The starting design is a 77-residue minibinder modelled against the DNA mimic protein DMP19 C-terminal domain-containing protein from Paenibacillus athensensis.

Target sequence: MKEESYIMKEYLTRLLEGKDDDLLLNVLQIIMDKCAYGQRMDALSSAERMIYLLGVFEGEMNNGGFSQYLFNSSGKYAYETVQALKIINAEHTASLLEKSIRIYKNGPTNDGRNEPEEDELMEEQVDALNDLDRQFFAYNDHIHDLQFAYMINHRDEF

Starting design: RRFRFRFRYFFRRYFPRDDPRDEEFYNQAQENYDPLFDRFPSIDPEQFQQAFFFGFFAHGGDIEAVERLLENLAERQ

Predicted structure:
């Protein structure tokens, strides 16, 4: 058993006992170290990959919203992240992400990006994505709690 | 150069919508991102972004903790 797996099991036990507000972030830290912050995704179990996808999604959303998440390399996981959200029962958030993917992909057919990069989204796409951002930040799904429930139910897979 | 880092909704999860510290948190992260990126050229740009955001998020905006995280990551290269 690797040292990380032992430490992970201790955090999940504390989560079951309800004793630490930062447990999700501590678990995510172990996962981020294990996959070298996205460079070695094949090192993660399916359950660990779920938490990675959701953590990266939430981090990007909290910085620049859907347009940033989809533009950055994290966007290559966007459809899998829709499925991850459904698995934890974050259906409203999954619906928002699905809509954002469709809006984003209806952008310009020409990728004229160079340095410095320009955003080629049309004004209507930007407005629609900003509206979805506002809906996301209402947190109709309690994503933090839903992730806790997932980790508790799958604790043997961490 | 290819990474988008906009600070539009930064750390809203940690601050109520009307908390005046929300803007200070944005400015702190924005002020430190580019200098730290330039300081650690051995870290892959996408890897750096995830390490910075996660580190800043996980440590409540403690830039010294983020610096330590990045130093450790760079040593593992």
């Amino acid at each position: 058993m690797k040292e990380e797996s032992y430490i992970m099991k201790e955090y999940l036990t504390r989560l079951l006992e309800g004793k630490d507000d930062d447990l999700l972030l501590n678990v995510l830290q172990i996962i981020m170290d294990k996959c070298a912050y996205g460079q070695r995704m094949d090192a993660l179990s399916s359950a660990e990959r779920m938490i990675y996808l959701l953590g990266v999604f939430e981090g990007e959303m909290n910085n620049g919203g859907f347009s940033q998440y989809l533009f950055n390399s994290s966007g290559k996981y966007a459809y899998e992240t829709v499925q991850a959200l459904k698995i934890i029962n974050a259906e409203h958030t999954a619906s928002l992400l699905e809509k954002s993917i469709r809006i984003y992909k209806n952008g310009p057919t020409n990728d004229g990006r160079n340095e410095p990069e320009e955003d080629e989204l049309m004004e209507e796409q930007v407005d629609a994505l900003n509206d979805l951002d506002r809906q996301f930040f209402a947190y109709n799904d309690h994503i933090h709690d839903l992730q806790f429930a997932y980790m508790i139910n799958h604790r043997d897979e961490f | 150069r290819r990474f988008r880092f906009r600070f539009r909704y930064f750390f809203r999860r940690y601050f109520p919508r009307d908390d005046p510290r929300d803007e200070e948190f944005y400015n702190q992260a924005q002020e430190n991102y580019d200098p730290l990126f330039d300081r650690f050229p051995s870290i892959d740009p996408e890897q750096f972004q995830q390490a910075f955001f996660f580190g800043f998020f996980a440590h409540g905006g403690d830039i010294e903790a983020v610096e330590r995280l990045l130093e450790n990551l760079a040593e593992r290269q």

We have no binding measurements: every structure and outcome here is a computed prediction.

The binder's N-terminal loop, rich in arginine and aromatic residues, runs along the target's Asn63, Gln68 and Asn72, with binder Tyr9 reaching target Asp133 and Phe137. Its second helix sets Phe54 against the target's Leu28, Gln29 and Met32. Gln50 and Ala51 of that helix, with Leu69 and Leu73 of the third, gather around target Tyr37. Each mutant is compared with the parent sequence, meaning the best design so far, and all edits are in the binder.

Is R4Y/L69F likely to hurt the interaction? Yes, the prediction is far worse, and we keep the parent sequence. Loop residue Arg4 lay against target Phe71 and made a backbone hydrogen bond to Asn72, while Leu69 rested on target Tyr37. The mutant cannot be placed on the target with confidence, so we have no new contacts to tell us which aromatic ring is responsible.

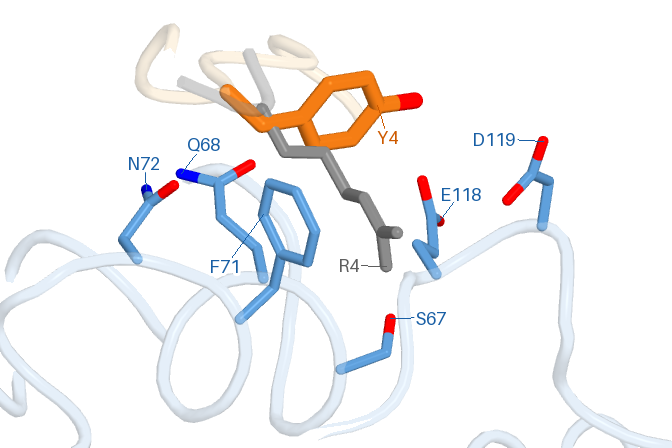
R4Y near target Phe71, Asn72 and Asp119, with the old side chain gray, the new one orange and target residues blue. Dashes in these pictures mark polar contacts in a single prediction; the description keeps to bonds found in a majority of the models.

If we swap in E46D/Q49Y, does the binder hold on any differently? Yes, it is predicted to hold better, and this becomes the parent sequence. Both edits lie in the second helix. Asp46 touches target Ser73 as the glutamate did. Tyr49 keeps the glutamine's hydrogen bond to target Glu60, packs against that residue and adds a hydrogen bond to Asn72, although binder Arg13 loses its bond to target His144. The ring's extra reach and surface may explain the gain, but the edits are not tested separately.

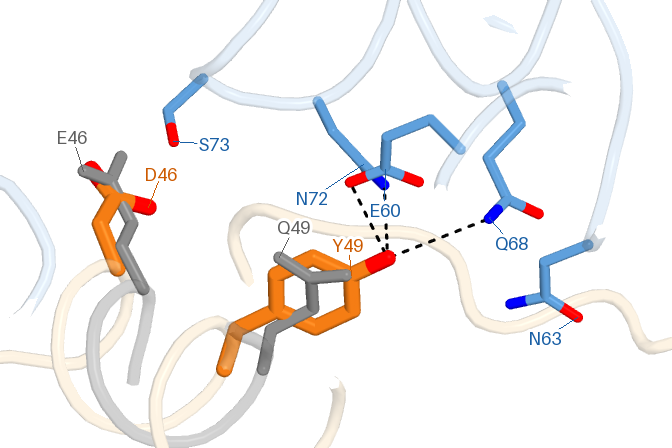
Q49Y and E46D with target Glu60, Asn72 and Ser73.

Is G55N/R76Q a neutral change? Yes, it is predicted to be roughly neutral, and is not carried forward. Gly55 in the second helix only grazed target Gln29, whereas Asn55 hydrogen-bonds to target Tyr37. In the third helix, Gln76 gives up the salt bridge and hydrogen bond that Arg76 makes with target Asp33 in this parent. Nearby packing also rearranges, and the gains and losses may cancel.

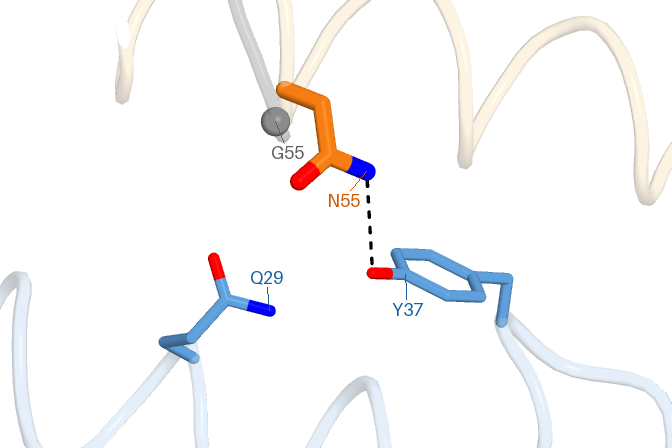
G55N with target Gln29 and Tyr37.

How does F11R/A58I affect the favourability of binding? It is predicted to be about unchanged, so the parent sequence stands. Loop residue Phe11 only brushed target Asn62 and Asn63, and arginine finds no lasting partner. At position 58 in the second helix, isoleucine meets target Gln29 just as alanine did, so the added bulk seems to buy nothing.

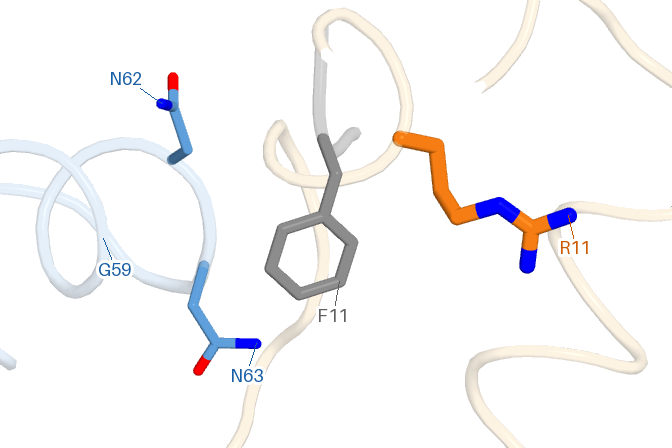
F11R with target Gly59, Asn62 and Asn63.

Would F3L/F53W loosen the binder's grip? No, the modelled grip stays about the same, and we leave these edits behind. In the loop, Leu3 loses the phenylalanine's contact with target Asn72. In the second helix, Trp53 still lies on target Asn63 but no longer on Gly59. The pose shifts, and binder Phe54 trades target Val56 for Gln29, suggesting that the larger ring is accommodated without benefit.

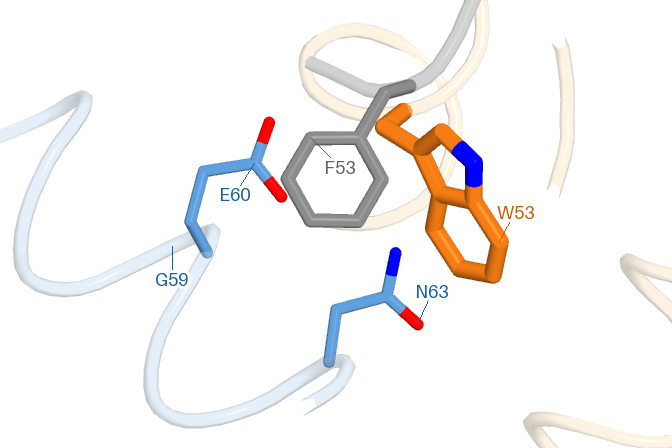
F53W with target Gly59, Glu60 and Asn63.

Is Y14R/D46L worth pursuing? No, it is predicted to bind worse, and is dropped. Tyr14 in the loop packed against target Leu25, a greasy partner poorly suited to a charge, and Arg14 makes no stable contact. Leu46 leaves the polar Ser73 of the target and only skims Tyr37. Binder Arg6 also loses its backbone bond to target Gln68, while Arg8 gains a bond to the backbone of target Gly64. Either edit could account for the decline.

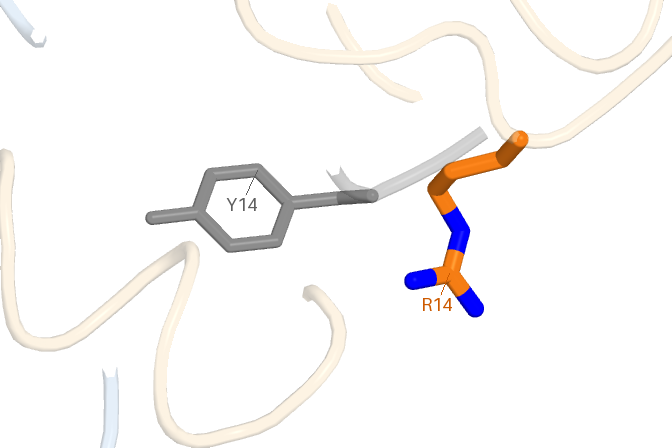
Y14R, with the old binder laid onto the new pose and no target residue near enough to draw.

Should we expect R8G/Y9D to hurt the interaction? No, the prediction is about the same, and the parent sequence stays. Both loop residues made backbone hydrogen bonds with target Asn63, and Tyr9 also lay against target Gly64, Gly65, Asp133 and Phe137, hydrogen-bonding to Asp133. Neither replacement holds a contact. However, binder Phe10 moves onto target Asn63, Gly64 and Gly65, so a neighbouring ring may be making up the loss.

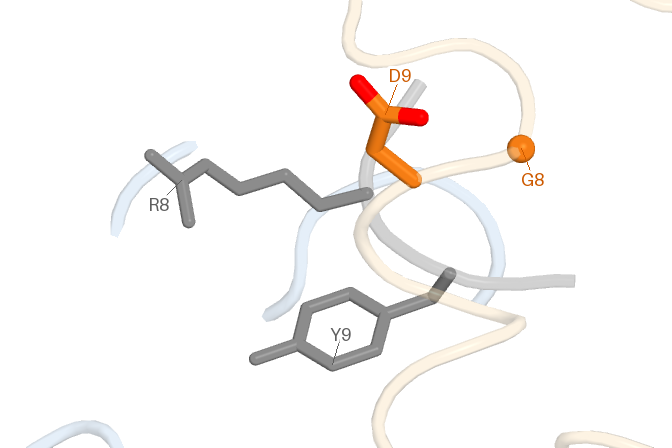
Y9D and R8G, with the old binder laid onto the new pose and no target residue near enough to draw.

With R4V/L69M swapped in, does the hold change? Yes, it is predicted to weaken, and we discard the mutant. Val4 preserves the contacts with target Phe71 and Asn72 and adds a backbone bond to Gln68, but cannot form the salt bridge that Arg4 makes with target Asp119 in this parent. Met69 still meets target Tyr37. The lost charge pair is a plausible cause, though the more flexible methionine might also contribute.

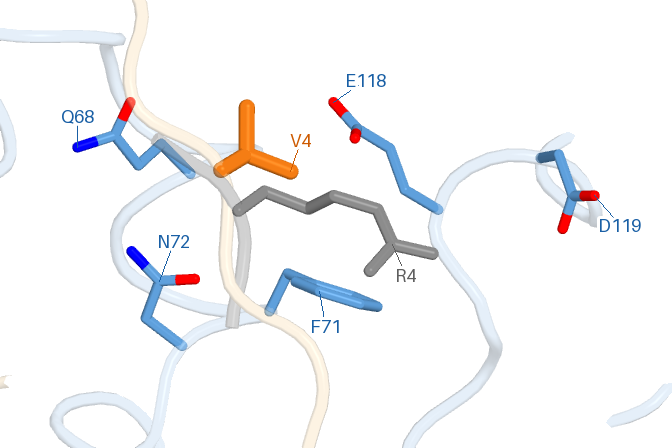
R4V with target Gln68, Phe71, Asn72 and Asp119.

Is Q47A/F57Q neutral for binding? No, it is predicted to be beneficial, and becomes the parent sequence. Both sites are in the second helix. Ala47 still touches target Gln39 but gives up the glutamine's hydrogen bond to the backbone of Ala36. Phe57 had no stable partner, and Gln57 just reaches target Leu25. Elsewhere, binder Leu73 gains contact with target Ala36, while binder Asp44 loses its bond to target Gln39. Perhaps the smaller, helix-favouring alanine allows closer seating, but the contacts do not clearly explain the gain.

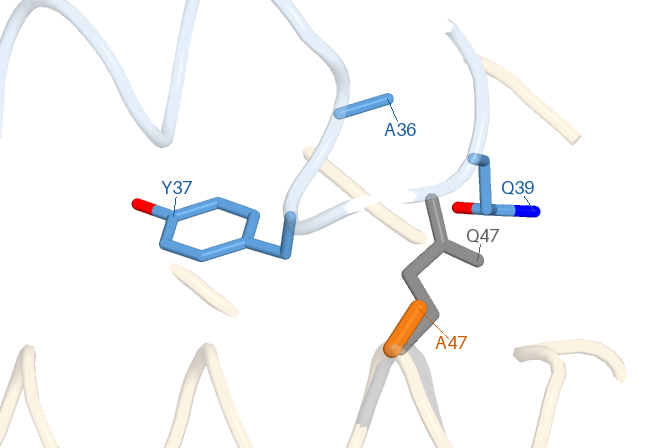
Q47A with target Ala36, Tyr37 and Gln39.

How does G55N/R76Q affect the favourability of binding in this new parent? The predicted favourability goes down, and the edits are set aside. Again Asn55 bonds to target Tyr37, and Gln76 loses the arginine's links to target Asp33. Binder Gln50 leaves target Met32, and binder Phe54 gains target Gln29 but slips off Val56 and, this time, Gly59. That further loss may matter, and we see that an edit pair's effect can depend on its background.

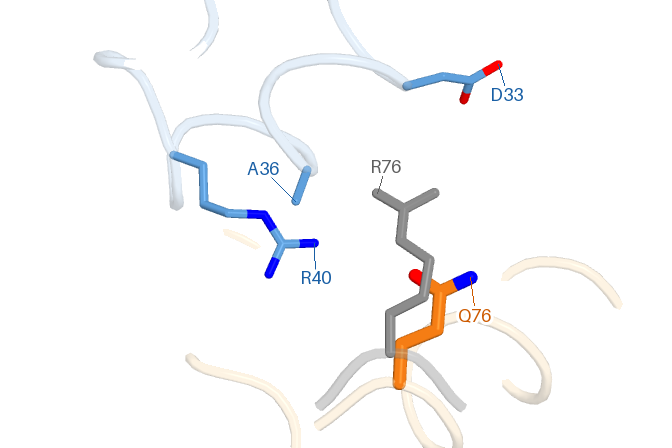
R76Q with target Asp33, Ala36 and Arg40.

Would F11K/L69F cost the binder some grip? Yes, the modelled grip loosens, so we keep the parent sequence. Lys11 makes more contact than the phenylalanine did, pairing backbones with target Asn62 and packing on Asn62 and Phe137. Phe69 stays on target Tyr37, but binder Leu73 leaves target Ala36 and binder Arg76 loses its bond to the backbone of target Asp33. The ring may be displacing the third helix, a cost apparently not offset by binder Asp44 regaining its bond to target Gln39.

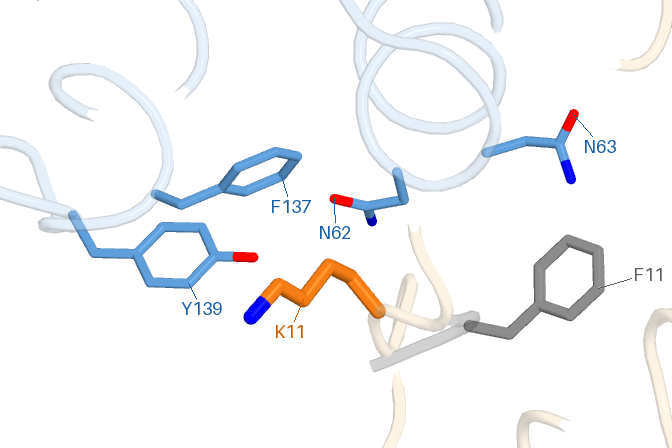
F11K with target Asn62, Asn63 and Phe137.

Is there a binding case for R12M/L69F? No, the prediction is worse, and the parent sequence remains. Loop residue Arg12 had only glancing contact with target Asn62 and Tyr139, and Met12 has no steady partner. Phe69 now lies against target Gln29 instead of Tyr37. Each mutant carrying L69F has fared worse, which suggests leucine fits better, although a second edit is always present.

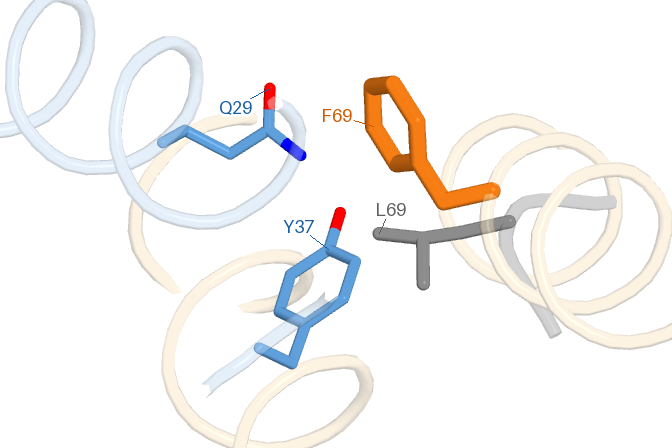
L69F with target Gln29 and Tyr37.

Is Y9I/R76H likely to harm the interaction? Yes, it is predicted to, and is not kept. Ile9 loses all of the tyrosine's contacts, and the backbone bonds from binder Arg6 to target Gln68 and binder Arg8 to target Asn63 go too. His76, shorter than arginine and mostly uncharged, abandons target Asp33 and only brushes Arg40. Unlike in R8G/Y9D, Phe10 gains no compensating contacts. Weakening the loop and third helix together may be too much, even though binder Asp44 again bonds to target Gln39.

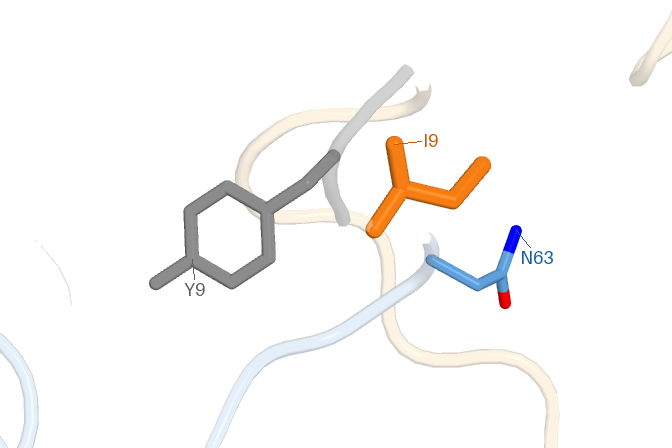
Y9I near target Asn63, with the old binder laid onto the new pose.

If we swap in F54K/Q77L, does the binder hold on differently? Yes, the predicted hold is far worse, and the mutant is rejected. Phe54 sat against the target's Leu28, Met32, Val56 and Gly59, and the terminal Gln77 hydrogen-bonded to target Gln39. No reliable placement emerges for the mutant. Putting a charge into that hydrophobic patch is the likelier cause, though leucine also cannot supply glutamine's side-chain hydrogen bonding.

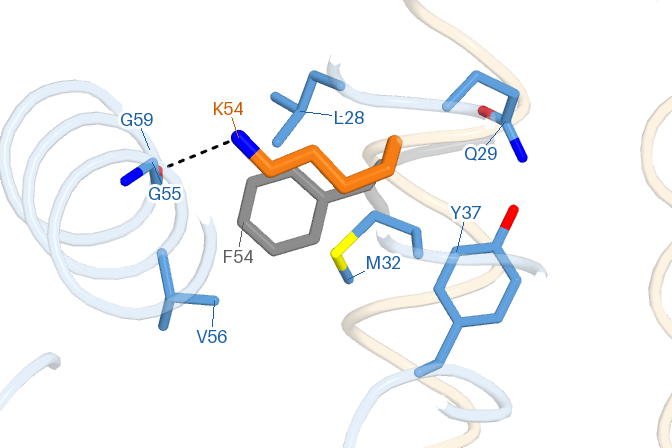
F54K with target Leu28, Met32, Val56 and Gly59.

Is R17W/Y49F a neutral change? Yes, by prediction it is about neutral, and the parent sequence is retained. Loop residue Arg17 hardly reached target Phe137, and tryptophan finds no firm contact. Phe49 still packs on target Glu60 but loses the hydrogen bond to it and all contact with target Asn72. This suggests that the ring matters more here than the hydroxyl.

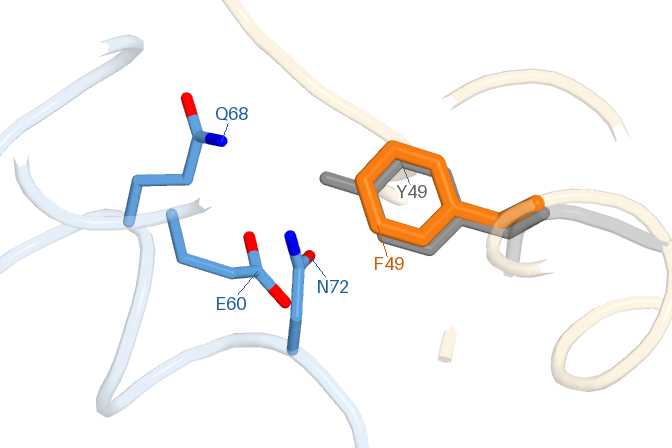
Y49F with target Glu60, Gln68 and Asn72.

What does D44N/F54M do to the favourability of binding? The predicted favourability falls, and we keep the parent sequence. Loop position 44 only skims target Gln39 with either side chain. Met54 trades the ring's broad packing for faint contact with target Gln29 and Met32, and binder Ala58 comes away from target Gln29. Hydrophobicity alone seems insufficient at position 54, although this edit is not isolated.

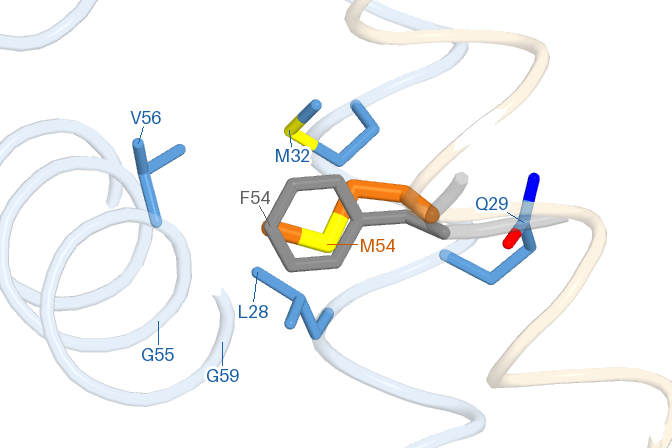
F54M with target Leu28, Gln29, Met32 and Val56.

The best design overall carries E46D/Q47A/Q49Y/F57Q. It has a confidently modelled interface and is predicted to bind far better than the start.

Final design: RRFRFRFRYFFRRYFPRDDPRDEEFYNQAQENYDPLFDRFPSIDPDAFYQAFFFGFQAHGGDIEAVERLLENLAERQ

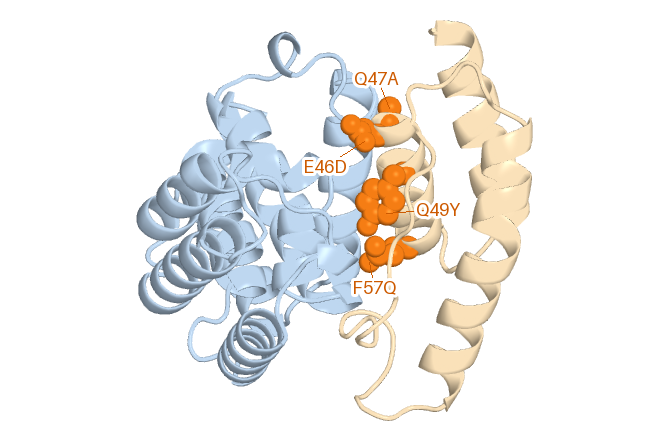
The final complex, with the target pale blue, the binder pale orange and side chains that differ from the start as orange spheres.

So what does this target want? The predictions favor phenylalanine at binder position 54, covering target Leu28, Met32, Val56 and Gly59, and an aromatic ring at 49 against target Glu60. Around target Tyr37, the best model retains binder Gln50, Ala51, Leu69 and Leu73. The favored helix also has aspartate at 46 beside target Ser73, a small residue at 47 and glutamine at 57, though these arrived in pairs of edits and cannot be credited individually.

At the edges, the predictions lean toward binder Arg76 near target Asp33, Arg4 near target Asp119 and Tyr14 on target Leu25. They favor a loop that follows target Asn63 and lays a ring over Gly64 and Gly65, whether from binder Tyr9 or Phe10. With the caution that edits were always paired, they argue against lysine or methionine at 54, phenylalanine or methionine at 69, and giving up the loop's anchor and the Asp33 salt bridge together.